The starting design is a 65-residue helical minibinder directed at a DNA-binding MarR family transcriptional regulator from Pseudomonadota.

Target: MNTYNPAGTDGDLPQPLAAGEGPARSGRAAEDDIDLLRDSLAYEIKKAQVRSYEVLFGLFGADALSPGRMTALCIIGNQPGINQSALADALRVNRASVVKVIDALQSLGYVERQSIPDDRRSYALAVTPRGREELRRLTALSRRYEDMIAAQLTGRERKTLIRLLAKVAADK

Starting design: MSGKSEEELDKEARSFLSWFGDLAGSDNPREREDGYNFYASIAKNPEFAELMKYIKENPEKLKKQ

A model of the two together, with the target as the first chain:
């Protein structure tokens, strides 16, 4: 049974939807149906995003920080003293989620909470020396990661794609 | 080599499931969808077949940590 549990907490580990349920398509797509994915910008973006996570996980393996934890570590490193509310805003997650991310990074020894003299309910976040070493490792791997996901692109194509995706993402 | 130890596979599996859990438990519906698509992508990739086999064979062990 390929039932996903969106809450992700209570039962069997999630299984992917079974690929190829029902007959395999035999190359008759142009003859038999409407292919909503043909020439779809949204679908191409989705496929590229999924591949980028696959490549990232493959590079980091057992030591992989999830994208959210990695982003949080980077933000804290760039903004020493950021509090958890500001971090939650930057990550676009709620308070409970950001506390879990901070706890995970602290458990790994990458981040510490520091008391704020006039605010006992809030903590300033800082990257530890071990966390700084991890950021250096991530920076070195980031170049390799970016080259791997762009491996099929010329340098001009890479620059153009970045520009075009930024236009698509813009709120104008 | 492809001959990863059980200890190495266990660590990799926990990392993979942590990634999936972070994405699938996200407040953002697009991140949740990304999580399921990521899981499906890894599950179909032959380079991760040993990992996926380990996950399938050890569901209770992996839930506890």
């Amino acid at each position: 049974m390929n039932t996903y549990n969106p809450a992700g907490t209570d039962g069997d580990l999630p299984q992917p939807l079974a690929a190829g349920e029902g007959p395999a398509r035999s190359g008759r797509a142009a003859e038999d149906d409407i292919d909503l994915l043909r020439d779809s910008l949204a679908y191409e973006i989705k496929k590229a995003q999924v591949r980028s996570y696959e490549v990232l996980f493959g590079l980091f393996g057992a030591d992989a920080l999830s994208p959210g934890r990695m982003t949080a570590l980077c933000i804290i490193g760039n903004q020493p003293g950021i509090n958890q509310s500001a971090l939650a805003d930057a990550l676009r997650v709620n308070r409970a989620s950001v506390v879990k991310v901070i706890d995970a990074l602290q458990s790994l020894g990458y981040v510490e909470r520091q008391s704020i003299p006039d605010d006992r309910r809030s903590y300033a976040l800082a990257v530890t020396p071990r966390g700084r070493e991890e950021l250096r490792r991530l920076t070195a791997l980031s170049r390799r990661y970016e080259d791997m996901i762009a491996a099929q692109l010329t340098g001009r194509e890479r620059k153009t794609l970045i520009r075009l995706l930024a236009k698509v993402a813009a709120d104008k | 080599m492809s001959g990863k130890s059980e200890e190495e596979l266990d660590k990799e599996a926990r990392s993979f499931l942590s990634w999936f859990g972070d994405l699938a438990g996200s407040d953002n519906p697009r991140e949740r969808e990304d999580g399921y698509n990521f899981y499906a992508s890894i599950a179909k990739n032959p380079e991760f077949a040993e990992l996926m086999k380990y996950i399938k064979e050890n569901p209770e062990k992996l839930k506890k940590q």

The binder's first two helices lie against the target helix bearing K46, Y53 and F57, and against the loop that follows. Binder W19 sits among target Y53, L56, F57 and A64 through P67. Around it, binder D22 pairs with target R69, binder E33 and D34 pair with target K46, and binder D27 reaches target N94. All structures and binding effects described here come from computation, and none has been measured.

## Variant 1: D22Q

D22Q weakens predicted binding. In the binder's first helix, D22 hydrogen-bonds to target S66 and forms a salt bridge with R69. Glutamine can hydrogen-bond but has no charge to offer the arginine. This is a plausible cause, though the variant cannot be placed reliably.

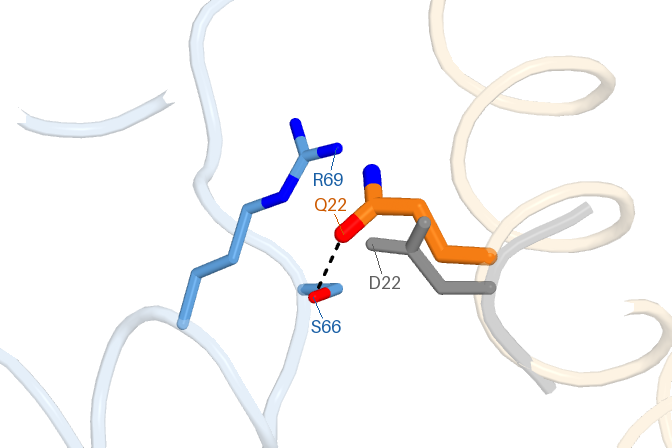
D22Q beside target S66 and R69, with the old side chain gray, the new one orange and target residues blue. The close-ups each come from a single predicted structure, whose polar contacts are dashed; some don't hold up in repeat predictions, and the text doesn't count them.

## Variant 2: K44W

With K44W, the design is much less likely to bind, by the model. K44, in the second helix, only grazes target A19, and the variant's position is uncertain. So small a contact does not explain so large a loss.

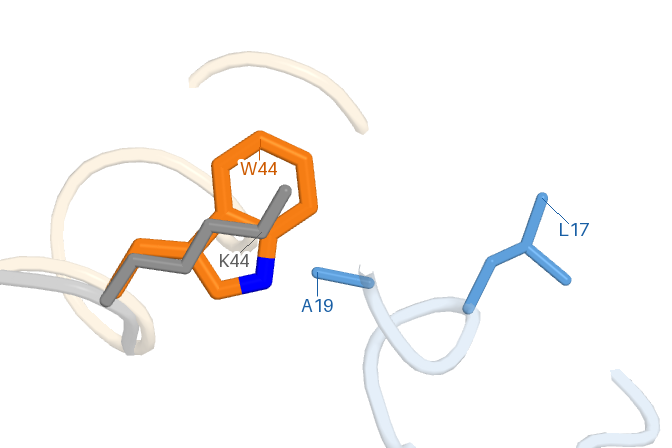
K44W overlaid on the parent's pose, near target L17 and A19.

## Variant 3: F16Y+D22E+D27K

F16Y+D22E+D27K is predicted to bind more weakly. No dependable pose emerges, and each mutation could contribute. Tyrosine adds a hydroxyl where binder F16 meets target F57, glutamate lengthens the acid facing S66 and R69, and lysine replaces a loop residue that accepts hydrogen bonds from target N94.

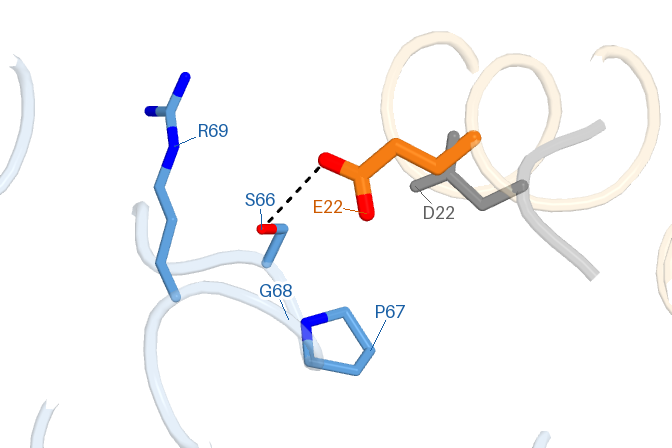
D22E beside target S66, P67, G68 and R69.

## Variant 4: K11E+D34K+L62Y

Predicted binding is far weaker for K11E+D34K+L62Y. Binder K11 rests against target A62, while L62 has no regular partner on the target. D34K turns a salt bridge with target K46 into a possible clash of positive charges. That makes it a suspect, but the pose is unresolved and the mutations are not separated.

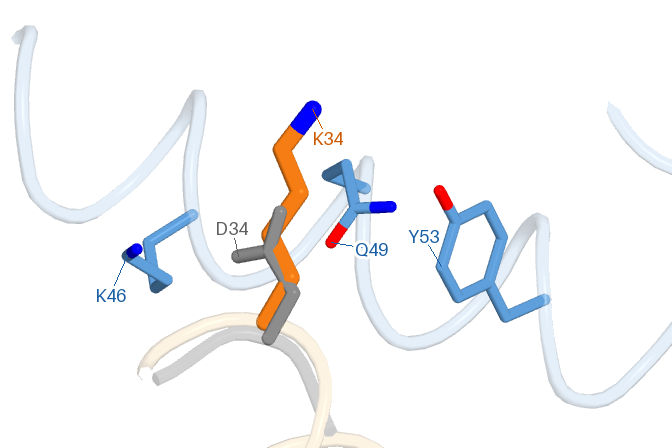
D34K overlaid on the parent's pose, near target K46, Q49 and Y53.

## Variant 5: D27M+K44R+L51Y

The model finds D27M+K44R+L51Y much less likely to bind. Methionine cannot reproduce the hydrogen bonds from binder D27 to target N94, and tyrosine may be too bulky where L51, in the third helix, meets target F57. K44R preserves a peripheral charge. Without a trustworthy pose, these explanations remain tentative.

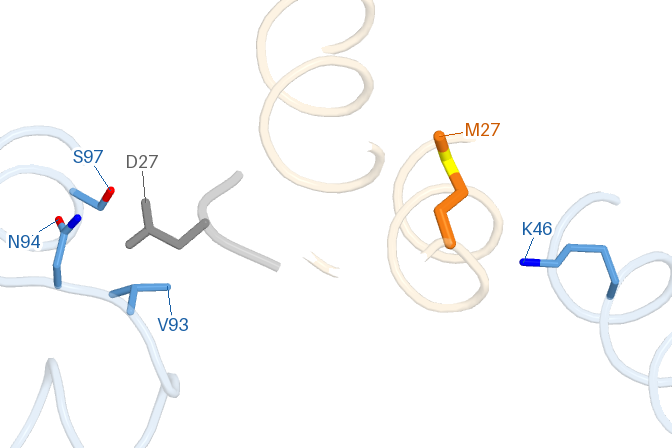
D27M overlaid on the parent's pose, near target K46, V93, N94 and S97.

## Variant 6: E12W+D34E+N37D

E12W+D34E+N37D is predicted to bind more tightly. In the first helix, W12 keeps the contact with target F57 and extends to G61, where a side-chain-free residue leaves room for a flat ring. In the second, E34 stays against target Q49 but gives up the K46 salt bridge. D37 takes over that bridge, whereas N37 lay against target V50.

The binder shifts, costing W19 its contact with target Y53 and its hydrogen bond to the L65 backbone. Binder D27 also loses its bond to the N94 backbone. The new packing and relocated charge may outweigh these losses, and all three mutations enter the parent sequence.

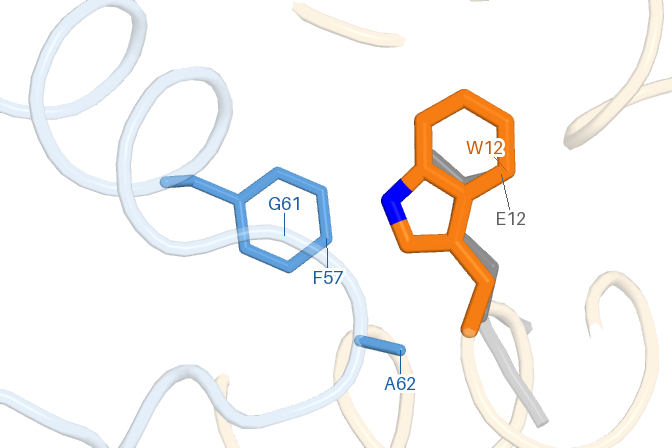
E12W beside target F57, G61 and A62.

## Variant 7: F16M+D22E+L23I

F16M+D22E+L23I makes predicted binding much weaker, and the binder's placement becomes doubtful. In the first helix, it removes an aromatic ring from target F57, lengthens the partner of R69 and changes the branching against Y53. Similar chemistry may not make up for a different shape, although no single mutation can be blamed.

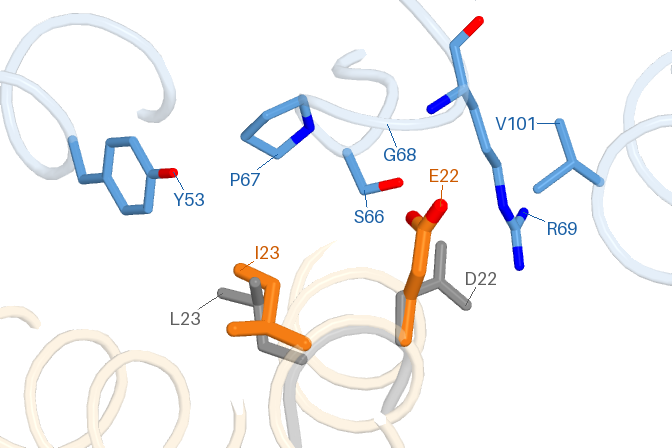
D22E and L23I overlaid on the parent's pose, near target Y53, S66, P67, G68, R69 and V101.

## Variant 8: W19F

Predicted binding is much stronger with W19F. In the parent sequence, W19 touches target L56, F57, A64, S66 and P67. Phenylalanine retains these and recovers Y53 and L65, suggesting that the smaller ring seats better in this largely nonpolar pocket.

As the binder resettles, its L23 reaches target P67, and its E34 meets V50 and hydrogen-bonds to Y53. Binder S15 loses a bond to the target A64 backbone. This single mutation accounts for the gain and is carried forward.

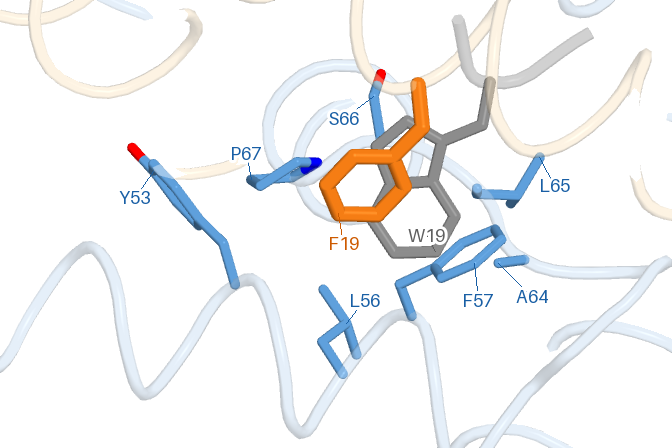
W19F among target Y53, L56, F57, A64, L65, S66 and P67.

## Variant 9: D27E+S41N

D27E+S41N is more likely to bind, by the model. By now binder D27 hydrogen-bonds to target S97 and to both the backbone and side chain of N94. E27 keeps these bonds, and its longer chain also lies against V93 and N94. In the second helix, N41 preserves the hydrogen bond from S41 to target E54 and fits more closely against it.

The pose moves, and binder N45 loses its own bond to E54. Extra packing around retained hydrogen bonds may explain the gain, and both mutations join the parent sequence.

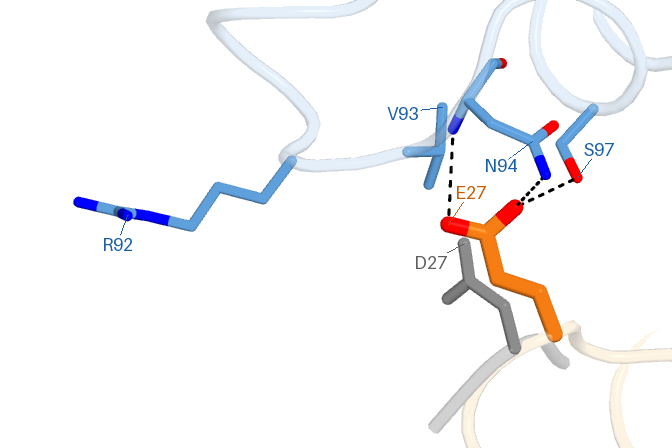
D27E beside target R92, V93, N94 and S97.

## Variant 10: F19Q+E33Q

F19Q+E33Q is predicted to bind far more weakly. It puts a polar amide in the pocket that binder F19 fills and neutralizes E33, a salt-bridge partner of target K46. Either could be costly, and the model finds no convincing arrangement for the complex.

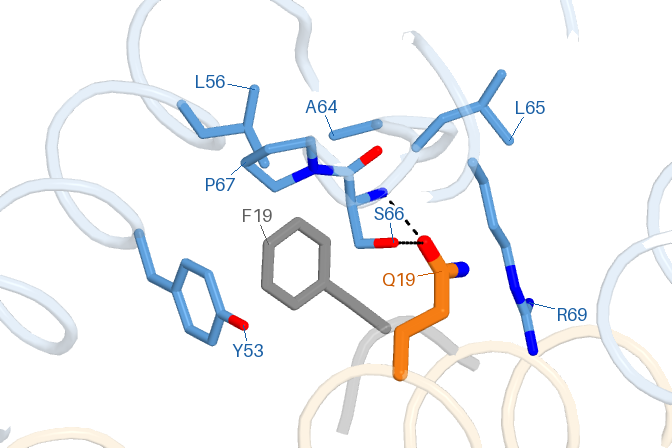
F19Q among target Y53, L56, A64, L65, S66, P67 and R69.

## Variant 11: K11R+R30D+K63L

For K11R+R30D+K63L, predicted binding is weaker. Binder R11 makes fuller contact with target A62 than K11 did, D30 loses the faint contact of R30 with target K46, and position 63 stays clear of the target. These small changes offer no clear explanation.

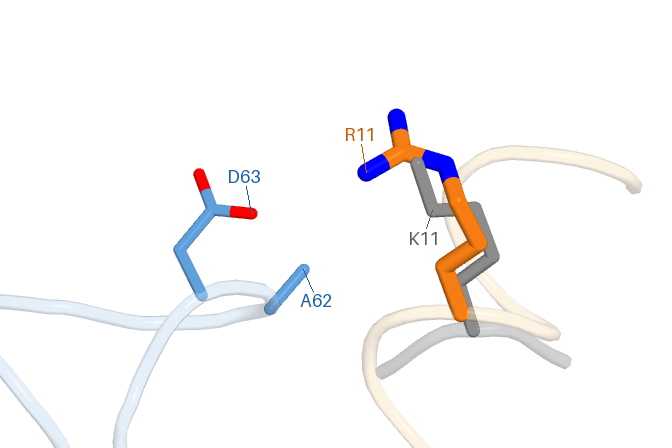
K11R beside target A62 and D63.

## Variant 12: A40F+K44R

A40F+K44R sharply weakens predicted binding. Neither of these second-helix positions holds a lasting contact with the target, before or after mutation. The added bulk gains no partner, and the contacts leave the decline unexplained.

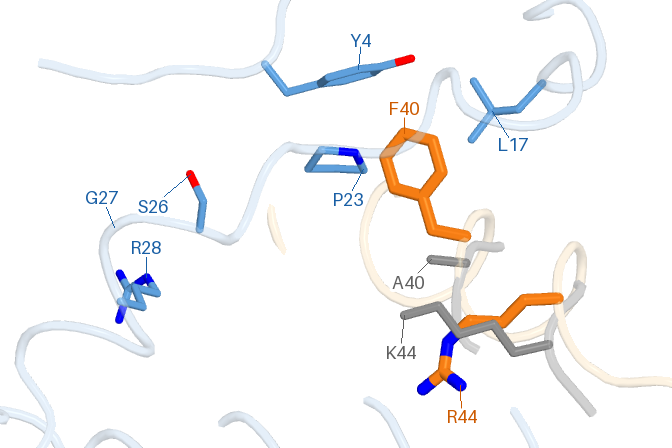
A40F and K44R with target Y4, L17, P23, S26, G27 and R28.

## Variant 13: E27L+E34Q

By the model, E27L+E34Q is much less likely to bind. Leucine could still lie against target V93, but it cannot make the side-chain hydrogen bonds of binder E27 to N94 and S97. Q34 removes a charge beside target Q49, V50 and Y53. Lost polar interactions are a reasonable guess, though the pose is uncertain.

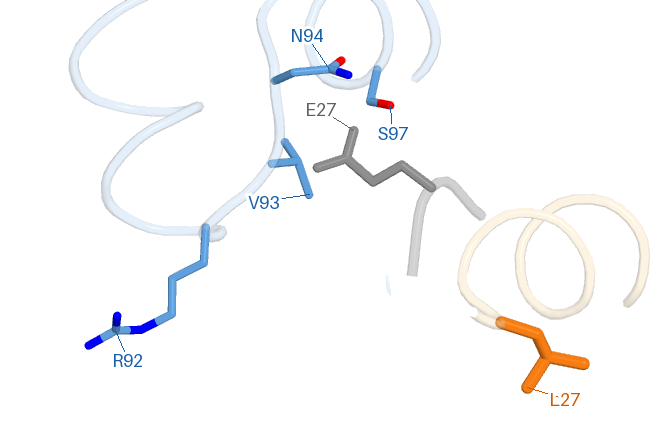
E27L overlaid on the parent's pose, near target R92, V93, N94 and S97.

## Variant 14: R14K+Y36K+K44S

R14K+Y36K+K44S is predicted to bind more weakly. None of these positions consistently touches the target in either the parent or the variant. Elsewhere, however, binder E33 loses its salt bridge and packing with target K46, and binder F48 loses contact with G58. The effect may therefore be indirect.

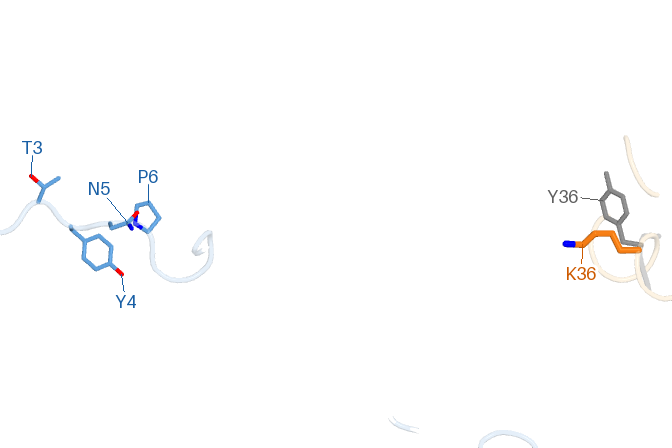
Y36K with target T3, Y4, N5 and P6.

## Variant 15: K63L

K63L alone leaves predicted binding far weaker. Position 63, in the fourth helix, stays away from the interface with either side chain, so contacts give no explanation. The loss is larger than when K11R and R30D accompany it, a reminder that a mutation's effect can depend on its context.

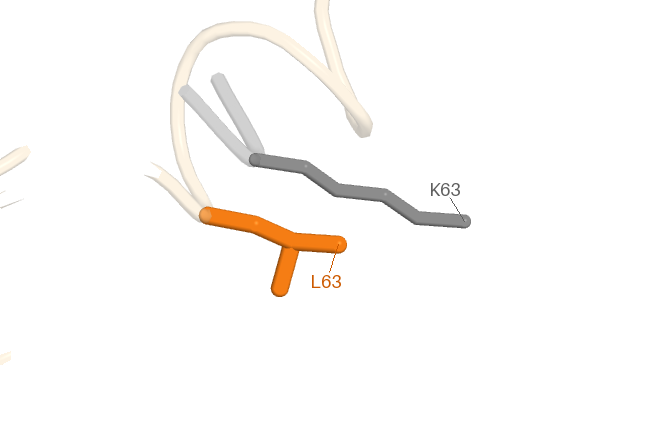
K63L, with no target residue close enough to draw.

## Variant 16: F38I+F48Y

With F38I+F48Y, the design is predicted to bind much more weakly and has no well-defined placement. Binder F38 spans target Y53, E54 and F57, a surface that isoleucine may cover poorly. Binder F48 reaches from a loop to target F57 and G58, where an added hydroxyl may not fit.

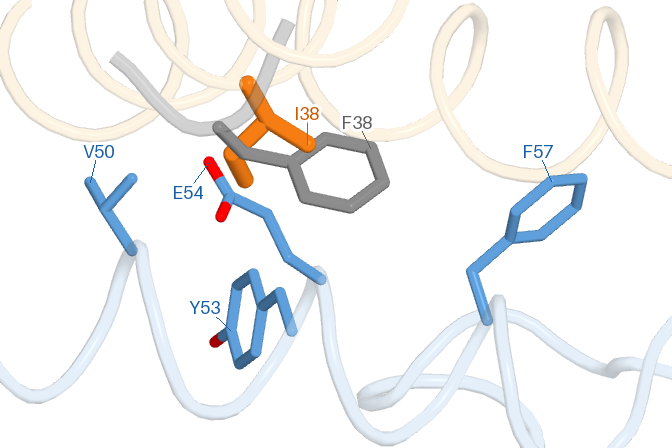
F38I beside target V50, Y53, E54 and F57.

## Variant 17: L23F+E31R

Predicted binding falls steeply with L23F+E31R. Binder L23 fits against target Y53 and P67, which a larger ring could crowd. E31 only brushes Y53, but arginine reverses its charge near the acidic residues facing target K46. The complex is too uncertain to distinguish these possibilities.

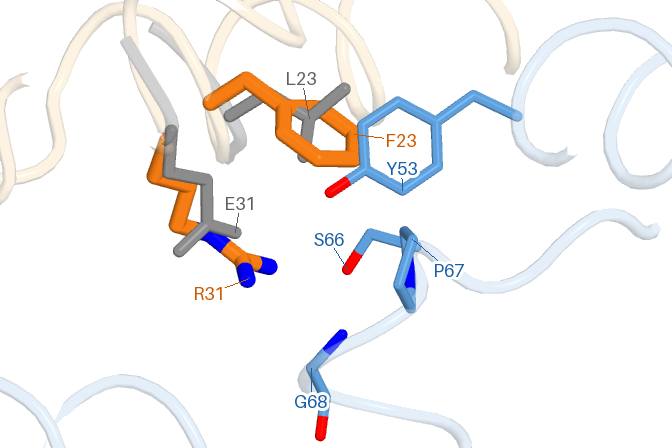
L23F and E31R overlaid on the parent's pose, near target Y53, S66, P67 and G68.

## The final design

The best design is variant 9, which carries E12W+W19F+D27E+D34E+N37D+S41N. Its interface is modelled with confidence, and its predicted binding is much stronger than that of the starting design.

Final design: MSGKSEEELDKWARSFLSFFGDLAGSENPREREEGYDFYANIAKNPEFAELMKYIKENPEKLKKQ

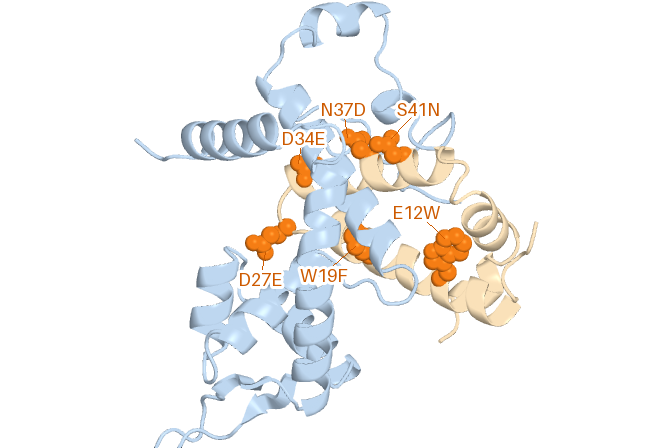
The final complex, with the target pale blue, the binder pale orange and side chains that differ from the start shown as orange spheres.

## What this target wants

The predictions favor a closely fitted nonpolar center. The clearest evidence is at binder position 19, where phenylalanine outperforms tryptophan in the pocket formed by target Y53, L56, F57 and A64 through P67. Binder F16, F38, F48 and L51 surround target F57, L23 meets Y53 and P67, and W12 covers G61.

Around this center, the predictions favor acids and hydrogen-bonding side chains. Binder D22 serves target S66 and R69, E27 serves N94 and S97, E33 and D37 flank K46, and E34 bonds to Y53. Binder S15, S18 and N41 add hydrogen bonds to the target's G61 and A62 backbone, R69 and E54, respectively. Most of these preferences rest on modelled contacts and grouped mutations, so they are less certain individually.

The predictions argue against neutralizing or reversing those acids, making position 19 polar, or reshaping the nonpolar residues at 16, 23, 38, 48 and 51. Positions with little or no target contact also deserve caution, since K44W and K63L each greatly weaken predicted binding.